Mutations in a minibinder against Slackia Cas2

The target is the CRISPR-associated endonuclease Cas2 from Slackia.

Target sequence: MGGALRCYLVCYDIADEKRLRKVHRIIKGYGIPWQYSFFFCRISRMDILQMKADLREAINGRDDQILVLDMGESLDDAVDSVDVLGRPLNKPDVDLVII

Starting binder: SEIEKLKKEIKKLLKEFKELAKKSDYFWYQIYLFMKKIIEKDLENLAKNPGGPEQLKFVIKILKKIIKKLKEKLKKKEKQ

The predicted pose of the binder on its target:
Amino acid sequence: MGGALRCYLVCYDIADEKRLRKVHRIIKGYGIPWQYSFFFCRISRMDILQMKADLREAINGRDDQILVLDMGESLDDAVDSVDVLGRPLNKPDVDLVII
Amino acid sequence: SEIEKLKKEIKKLLKEFKELAKKSDYFWYQIYLFMKKIIEKDLENLAKNPGGPEQLKFVIKILKKIIKKLKEKLKKKEKQ
Repeated sequence: MGGALRCYLVCYDIADEKRLRKVHRIIKGYGIPWQYSFFFCRISRMDILQMKADLREAINGRDDQILVLDMGESLDDAVDSVDVLGRPLNKPDVDLVII
Repeated sequence: SEIEKLKKEIKKLLKEFKELAKKSDYFWYQIYLFMKKIIEKDLENLAKNPGGPEQLKFVIKILKKIIKKLKEKLKKKEKQ
């Protein structure tokens, strides 16, 4: 029947206070902010896509990092996926072992 | 105290998260490192703020959910 709401946990490490305040303003429009580095929301897939776009514009791709964890339809569900905004996590690269 | 018990539980869960992430893959280990940094950086501030115990309980709930995910992932990996 209509689009399902999903639970998202947003964990962020923002290096600049001005950018941090902007990040806080963005997430406040989507749910209940936690103090400091955590934000939980229950929103649609379209809303999370918009929030990610807004966050990408607000952060510095070299200095900042945001993890967006898709927690599923309720907090009782297992974590579905994780997305990283900003500075990428260091990944093991079997293809980069060539050198 | 309640706060000290909650902080100890968080540290216990972070240890379990670490071990499961190490067994899972490099990506999950990097997620562990990121979350550990954030949680430990703010742990004292979370405990001191109004509503601190509820925030600590929420962190505990989140860690348990991640641990559940990793256990399920590892169980699936063992079947392959």

All structures and outcomes here come from computational prediction, not measurement, and may not reflect real binding.

Design 1. The M35->A + K69->R complex was predicted to bind less tightly than the parent sequence. In binder helix 2, alanine gave up methionine's light contact with target L9, C11, F38 and L69, perhaps leaving that hydrophobic surface underfilled. In helix 3, arginine kept the hydrogen bond to the target V79 backbone but packed only against A78.

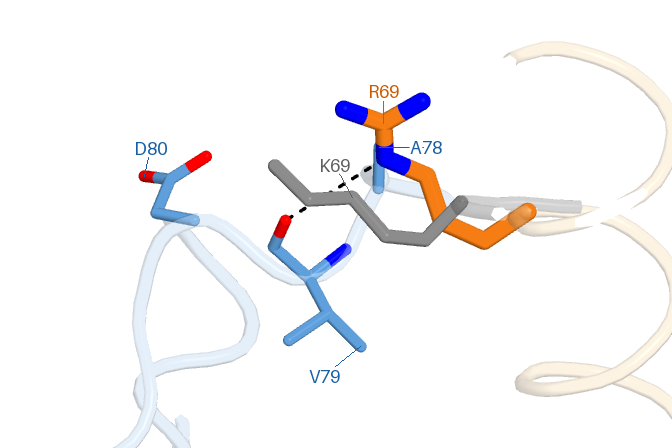
K69->R beside target A78, V79 and D80, with the old side chain gray, the new one orange and target residues blue. Dashes in these pictures mark polar contacts in a single prediction; a bond that most other predictions lack is treated as absent in the text.

Design 2. With Q30->V + I62->W, the modelled interaction suffered badly, and the binder could not be placed reliably. Q30 in helix 2 had rested on target L89, and I62 in helix 3 on target L9. Valine suits helices poorly and tryptophan may have been too bulky, so either could be responsible.

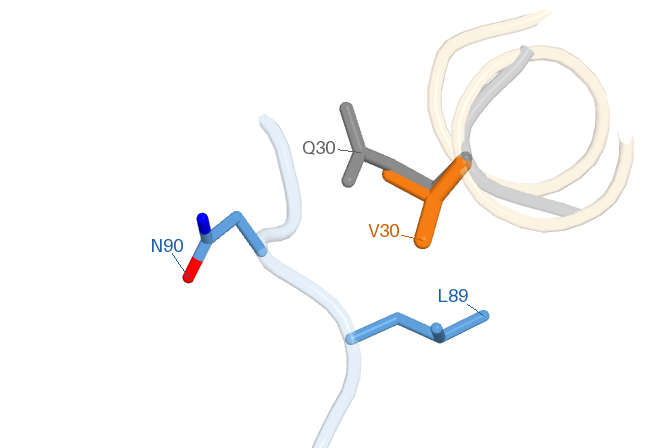
Q30->V overlaid on the earlier pose, near target L89 and N90.

Design 3. Relative to the parent sequence, Q30->N + I66->L gave a better predicted binder. The shorter amide at position 30 stayed against target L89 and added a hydrogen bond to N90. In helix 3, leucine packed against the hydrophobic target residues L69 and V79, which isoleucine had only grazed. Both mutations were carried forward.

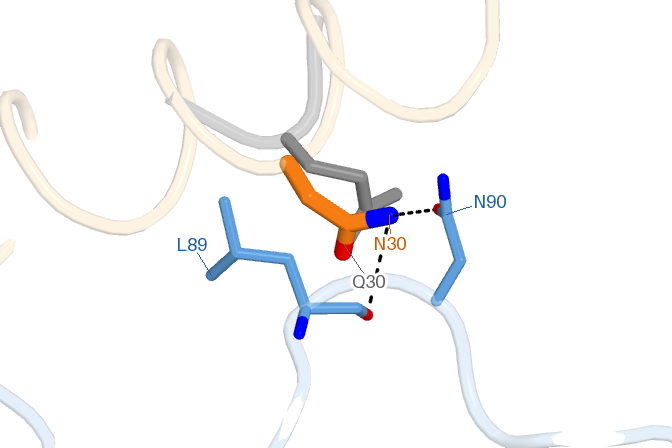
Q30->N with target L89 and N90.

Design 4. The M35->Q + L46->I complex was expected to bind far less tightly than the parent sequence, with no dependable binding arrangement. M35 now lay against target C11 and F38, a nonpolar patch where an amide is probably costly to bury. L46, later in helix 2, had no lasting target contact, though isoleucine could have disturbed the helix.

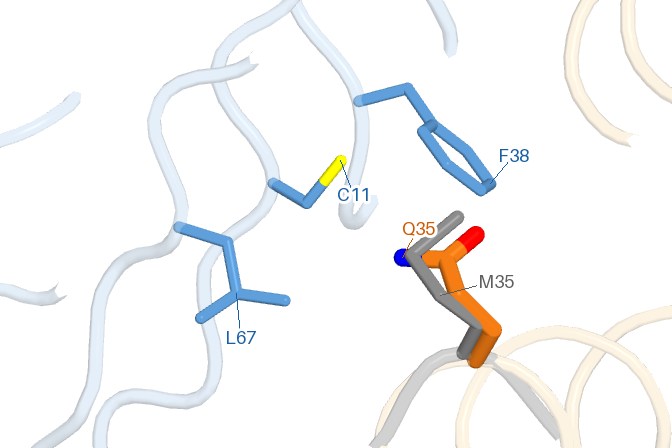
M35->Q overlaid on the earlier pose, near target C11, F38 and L67.

Design 5. N30->I + F58->I severely harmed the predicted interaction and left the binder's position uncertain. Isoleucine at 30 could not supply the side-chain hydrogen bond to target N90. In helix 3, F58 had sat among target L9, W34 and F40, an aromatic-rich surface that a smaller aliphatic residue may cover poorly.

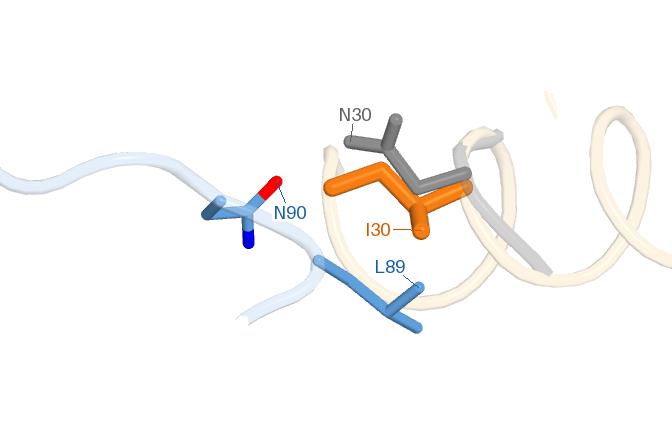
N30->I overlaid on the earlier pose, near target L89 and N90.

Design 6. W28->F + N45->V made a poorer predicted binder than the parent sequence. These helix 2 positions lost their contacts with target V82 and Y36, respectively. Phenylalanine may have been too small to reach as far as tryptophan, and a new salt bridge from binder K41 to target D13 did not offset the losses.

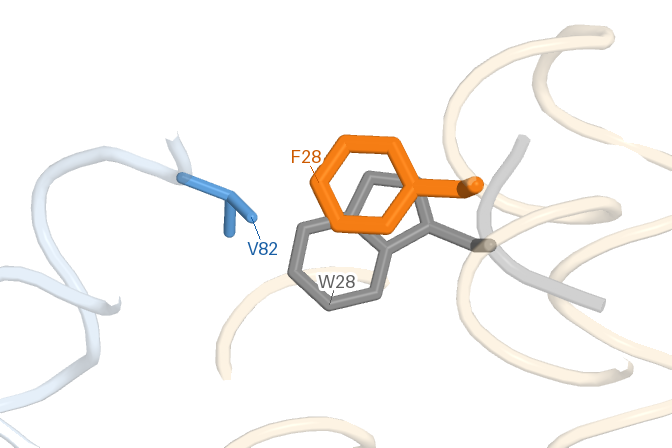
W28->F near target V82.

Design 7. The N30->M + I38->N complex was computed to bind less tightly than the parent sequence. The binder shifted on the target, and methionine kept the contact with target L89 but not the hydrogen bond to N90. In mid-helix 2, N38 formed a hydrogen bond with target S37 but lost isoleucine's packing on target F38, suggesting a poor trade of hydrophobic contact for polarity.

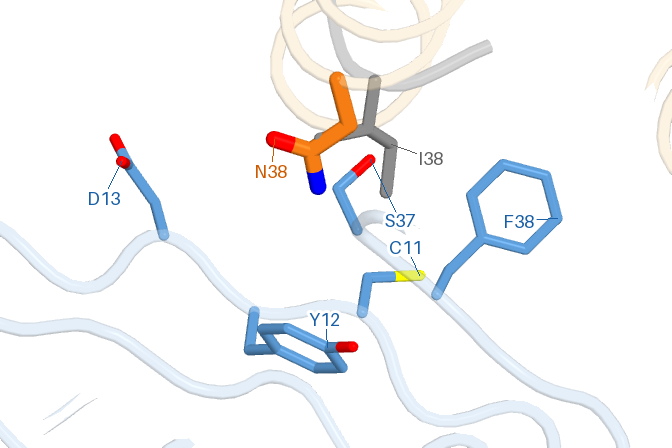
I38->N with target C11, D13, S37 and F38.

Design 8. The predicted interaction suffered greatly under L66->W + K68->L, and no trustworthy placement emerged. Tryptophan may have overcrowded the space that leucine filled against target L69 and V79. Nearby in helix 3, K68 had touched target A78 and donated a hydrogen bond to the D76 backbone, which a leucine side chain cannot do.

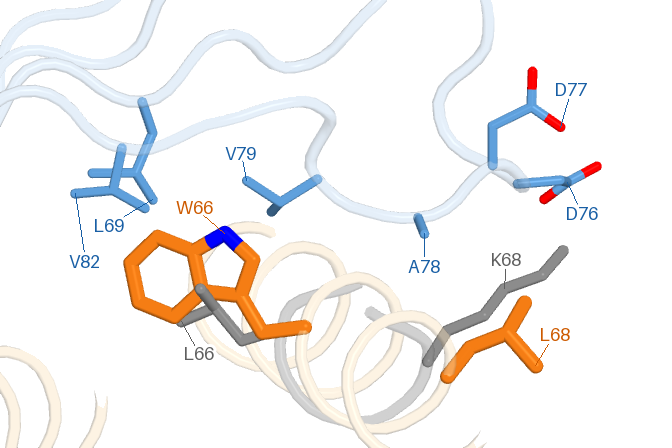
L66->W + K68->L overlaid on the earlier pose, near target L69, D76, A78 and V79.

Design 9. Compared with the parent sequence, F34->Y + I39->F gave a poorer binder in the model. In helix 2, F34 had packed against target C11, Y12, D13, Q65 and L67. Tyrosine hydrogen-bonded to the target C11 and Q65 backbones but lost Y12 and D13, so its hydroxyl may have displaced the ring. F39 kept isoleucine's contact with target F38.

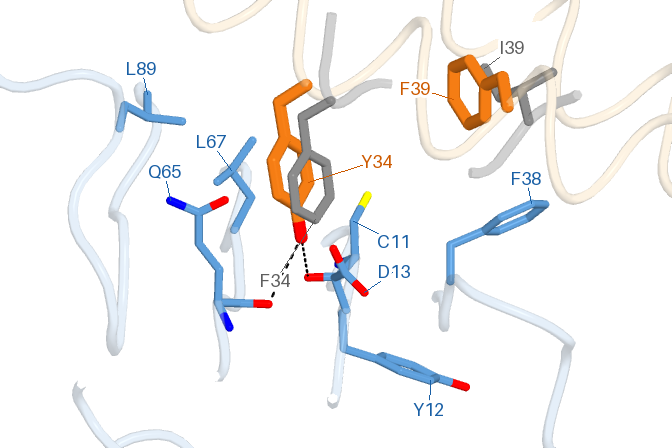
F34->Y + I39->F with target C11, F38, Q65 and L67.

Design 10. The K41->R + D42->E complex was predicted to bind more tightly than the parent sequence. In helix 2, K41 had lacked a consistent partner, whereas arginine formed a salt bridge with target D13 and hydrogen bonds to S37 and the Y12 backbone. E42 kept the packing on target Y36 and added packing and a hydrogen bond at S37. Greater reach plausibly helped both side chains, and both were kept.

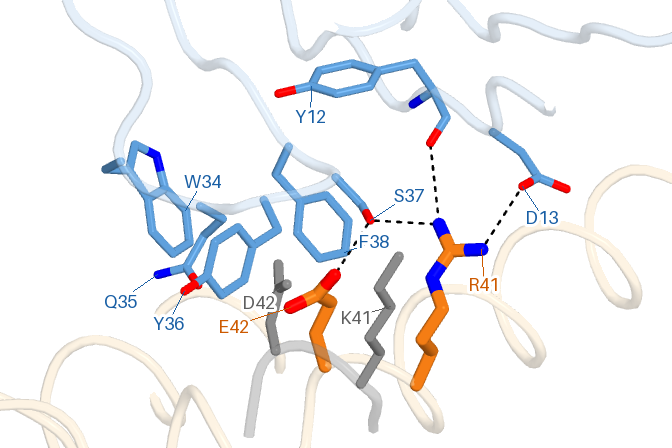
K41->R + D42->E with target Y12, D13, Y36 and S37.

Design 11. The modelled interaction suffered sharply with Y26->Q + K65->Y. In helix 2, glutamine lost tyrosine's packing on target N90, K91 and P92. In helix 3, K65 had hydrogen-bonded to the target backbone at M71, L75, D77 and V79, and tyrosine retained only the M71 bond. A flexible, positively charged side chain probably suits this loop's carbonyls better.

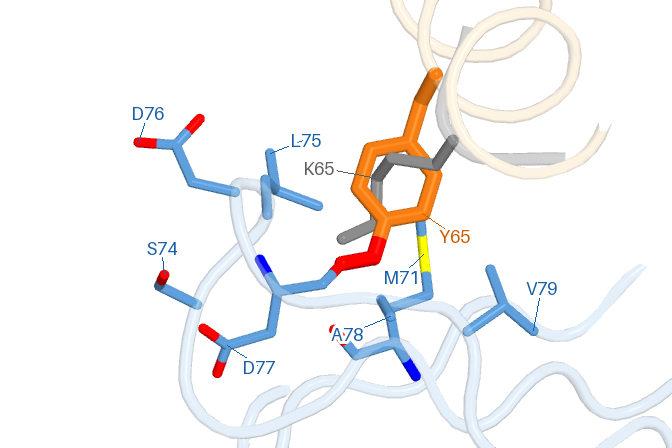
K65->Y with target M71, L75, D77 and V79.

Design 12. E42->D + K69->V produced a poorer predicted binder than the parent sequence. Aspartate still hydrogen-bonded to target S37 but no longer packed against it or Y36, consistent with a need for glutamate's length. Valine stayed against target V79 but lost lysine's hydrogen bond to the D80 backbone.

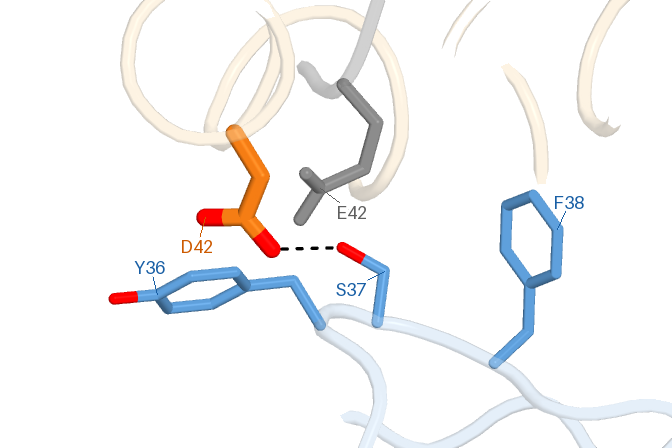
E42->D with target Y36, S37 and F38.

Design 13. The F34->M + I39->T complex was expected to bind much less tightly than the parent sequence. Methionine kept target Q65 and L67 but moved away from C11, Y12 and D13 toward target I66 and V84. Residue 39 only brushed target F38 before and after, making loss of the flat ring the likelier cause.

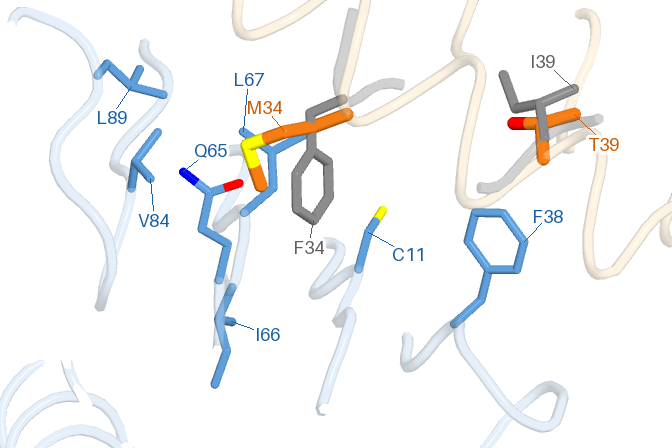
F34->M + I39->T with target C11, F38, Q65, L67 and V84.

Design 14. F27->D + F34->M greatly weakened the predicted interaction. Methionine again left target C11, Y12 and D13. Early in helix 2, aspartate kept target L89 but lost V82, placing a charge by a hydrophobic surface. Binder K37 also came close to the like-charged target R87. The repeated result implicated M34, although it was never tried alone.

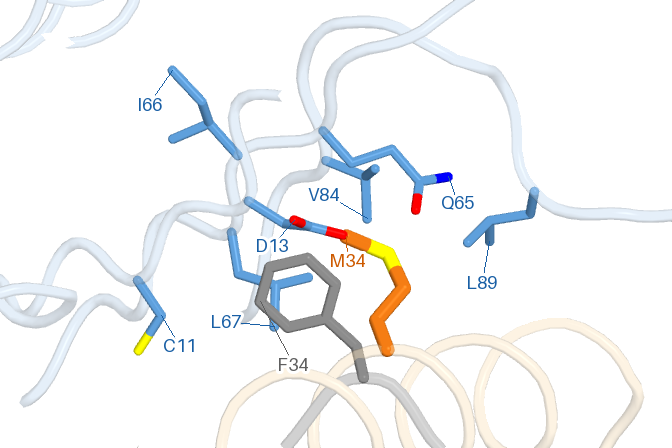
F34->M with target C11, D13, Q65, L67 and V84.

Design 15. Relative to the parent sequence, A21->D + K65->I made a far poorer computed binder. Position 21, in helix 1, had no stable target contact in either form, though aspartate might affect the fold. I65 merely touched target M71 and lost all of that position's backbone hydrogen bonds, again suggesting that the loop needs a long donor.

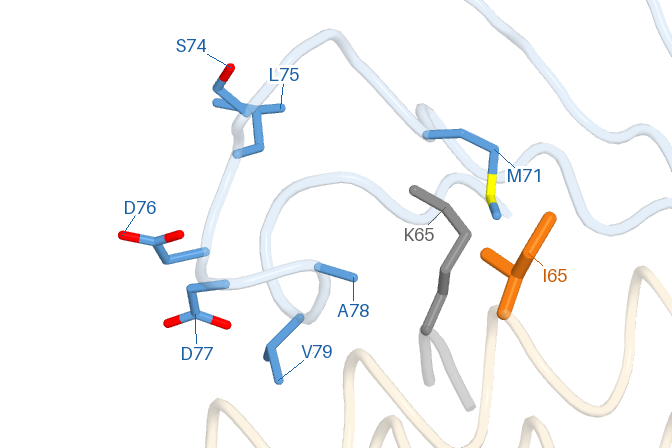
K65->I with target M71, L75, D77 and V79.

Design 16. The Y26->P + I31->V complex was predicted to bind more tightly than the parent sequence. Proline gave up the packing on target N90, K91 and P92, while valine in helix 2 kept target L67 but lost V82 and L89. These contacts do not explain the gain; proline may instead have stabilized the start of the helix. Both mutations were carried forward.

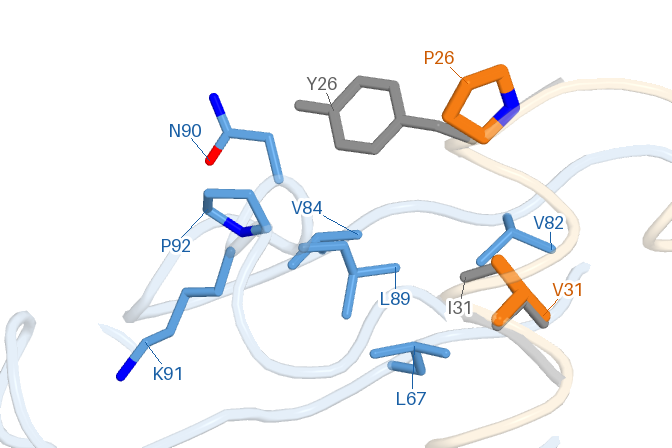
Y26->P + I31->V with target L67, V82, L89 and P92.

Design 17. The modelled interaction was essentially unaffected by F27->Y + K65->R. Tyrosine kept target L89 and exchanged V82 and V84 for N90. Arginine hydrogen-bonded to the target backbone at L75, D77 and V79, apparently filling much of lysine's role as a positively charged donor. The parent sequence was retained.

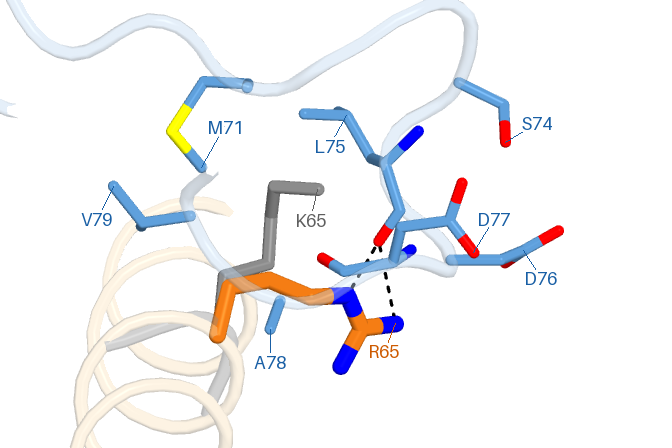
K65->R with target M71, L75, D76, D77 and V79.

Design 18. R41->I + L66->V gave a far poorer predicted binder than the parent sequence, with no reliable position on the target. Isoleucine could not form the salt bridge to target D13. Valine, shorter than leucine and branched near the backbone, probably struggled to reach target L69 and V79.

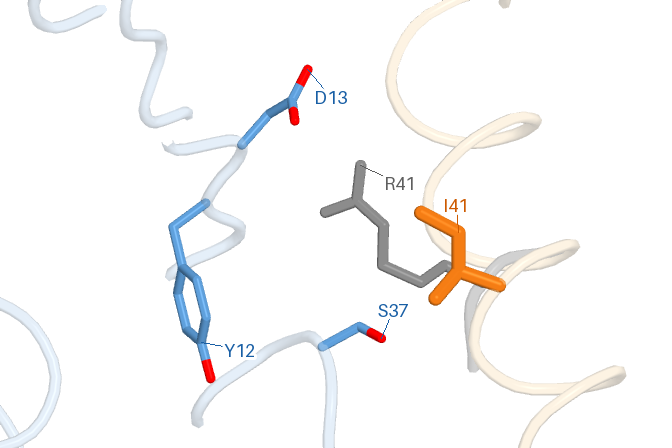
R41->I overlaid on the earlier pose, near target Y12, D13 and S37.

Design 16 was the best overall, carrying Y26->P + Q30->N + I31->V + K41->R + D42->E + I66->L. It was predicted to bind far better than the starting design, with a confidently modelled interface.

Final binder: SEIEKLKKEIKKLLKEFKELAKKSDPFWYNVYLFMKKIIERELENLAKNPGGPEQLKFVIKILKKLIKKLKEKLKKKEKQ

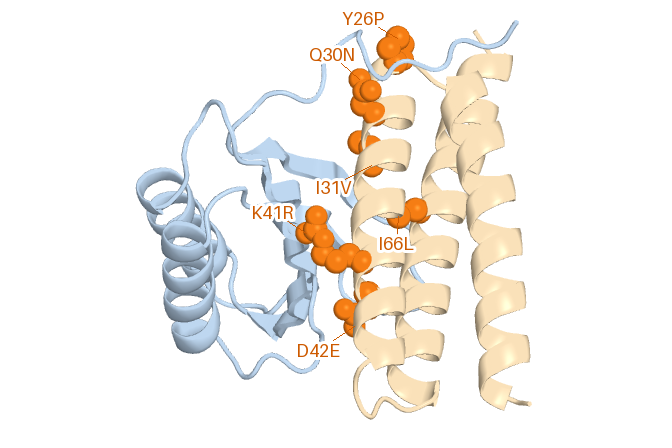
The final complex, with the target pale blue, the binder pale orange and side chains that differ from the start as orange spheres.

The predictions favor a binder whose helices 2 and 3 lay hydrophobic side chains across the target's strands and offer polar groups at the edges. Because mutations came in pairs, each preference is an inference. In helix 2, they favor F34 against target C11, Y12, D13, Q65 and L67, nonpolar M35 and I38 near target C11 and F38, and aromatics at 27 and 28 near target V82. Around these, they favor N30 by target L89, R41 paired with target D13, and E42 reaching target Y36 and S37. P26 and V31 were favored together, for reasons the contacts leave open.

In helix 3, the predictions favor F58 against target W34 and F40, I62 against target L9, and L66 against target L69 and V79. Lysine or arginine at 65, with lysines at 68 and 69, supplies hydrogen bonds to the target backbone from M71 to D80. The changes to avoid are replacing F34, putting polar or tiny residues at 35 or polar ones at 38, forcing tryptophan into 62 or 66, and substituting hydrophobic side chains for the polar ones at 30, 41, 65, 68 or 69.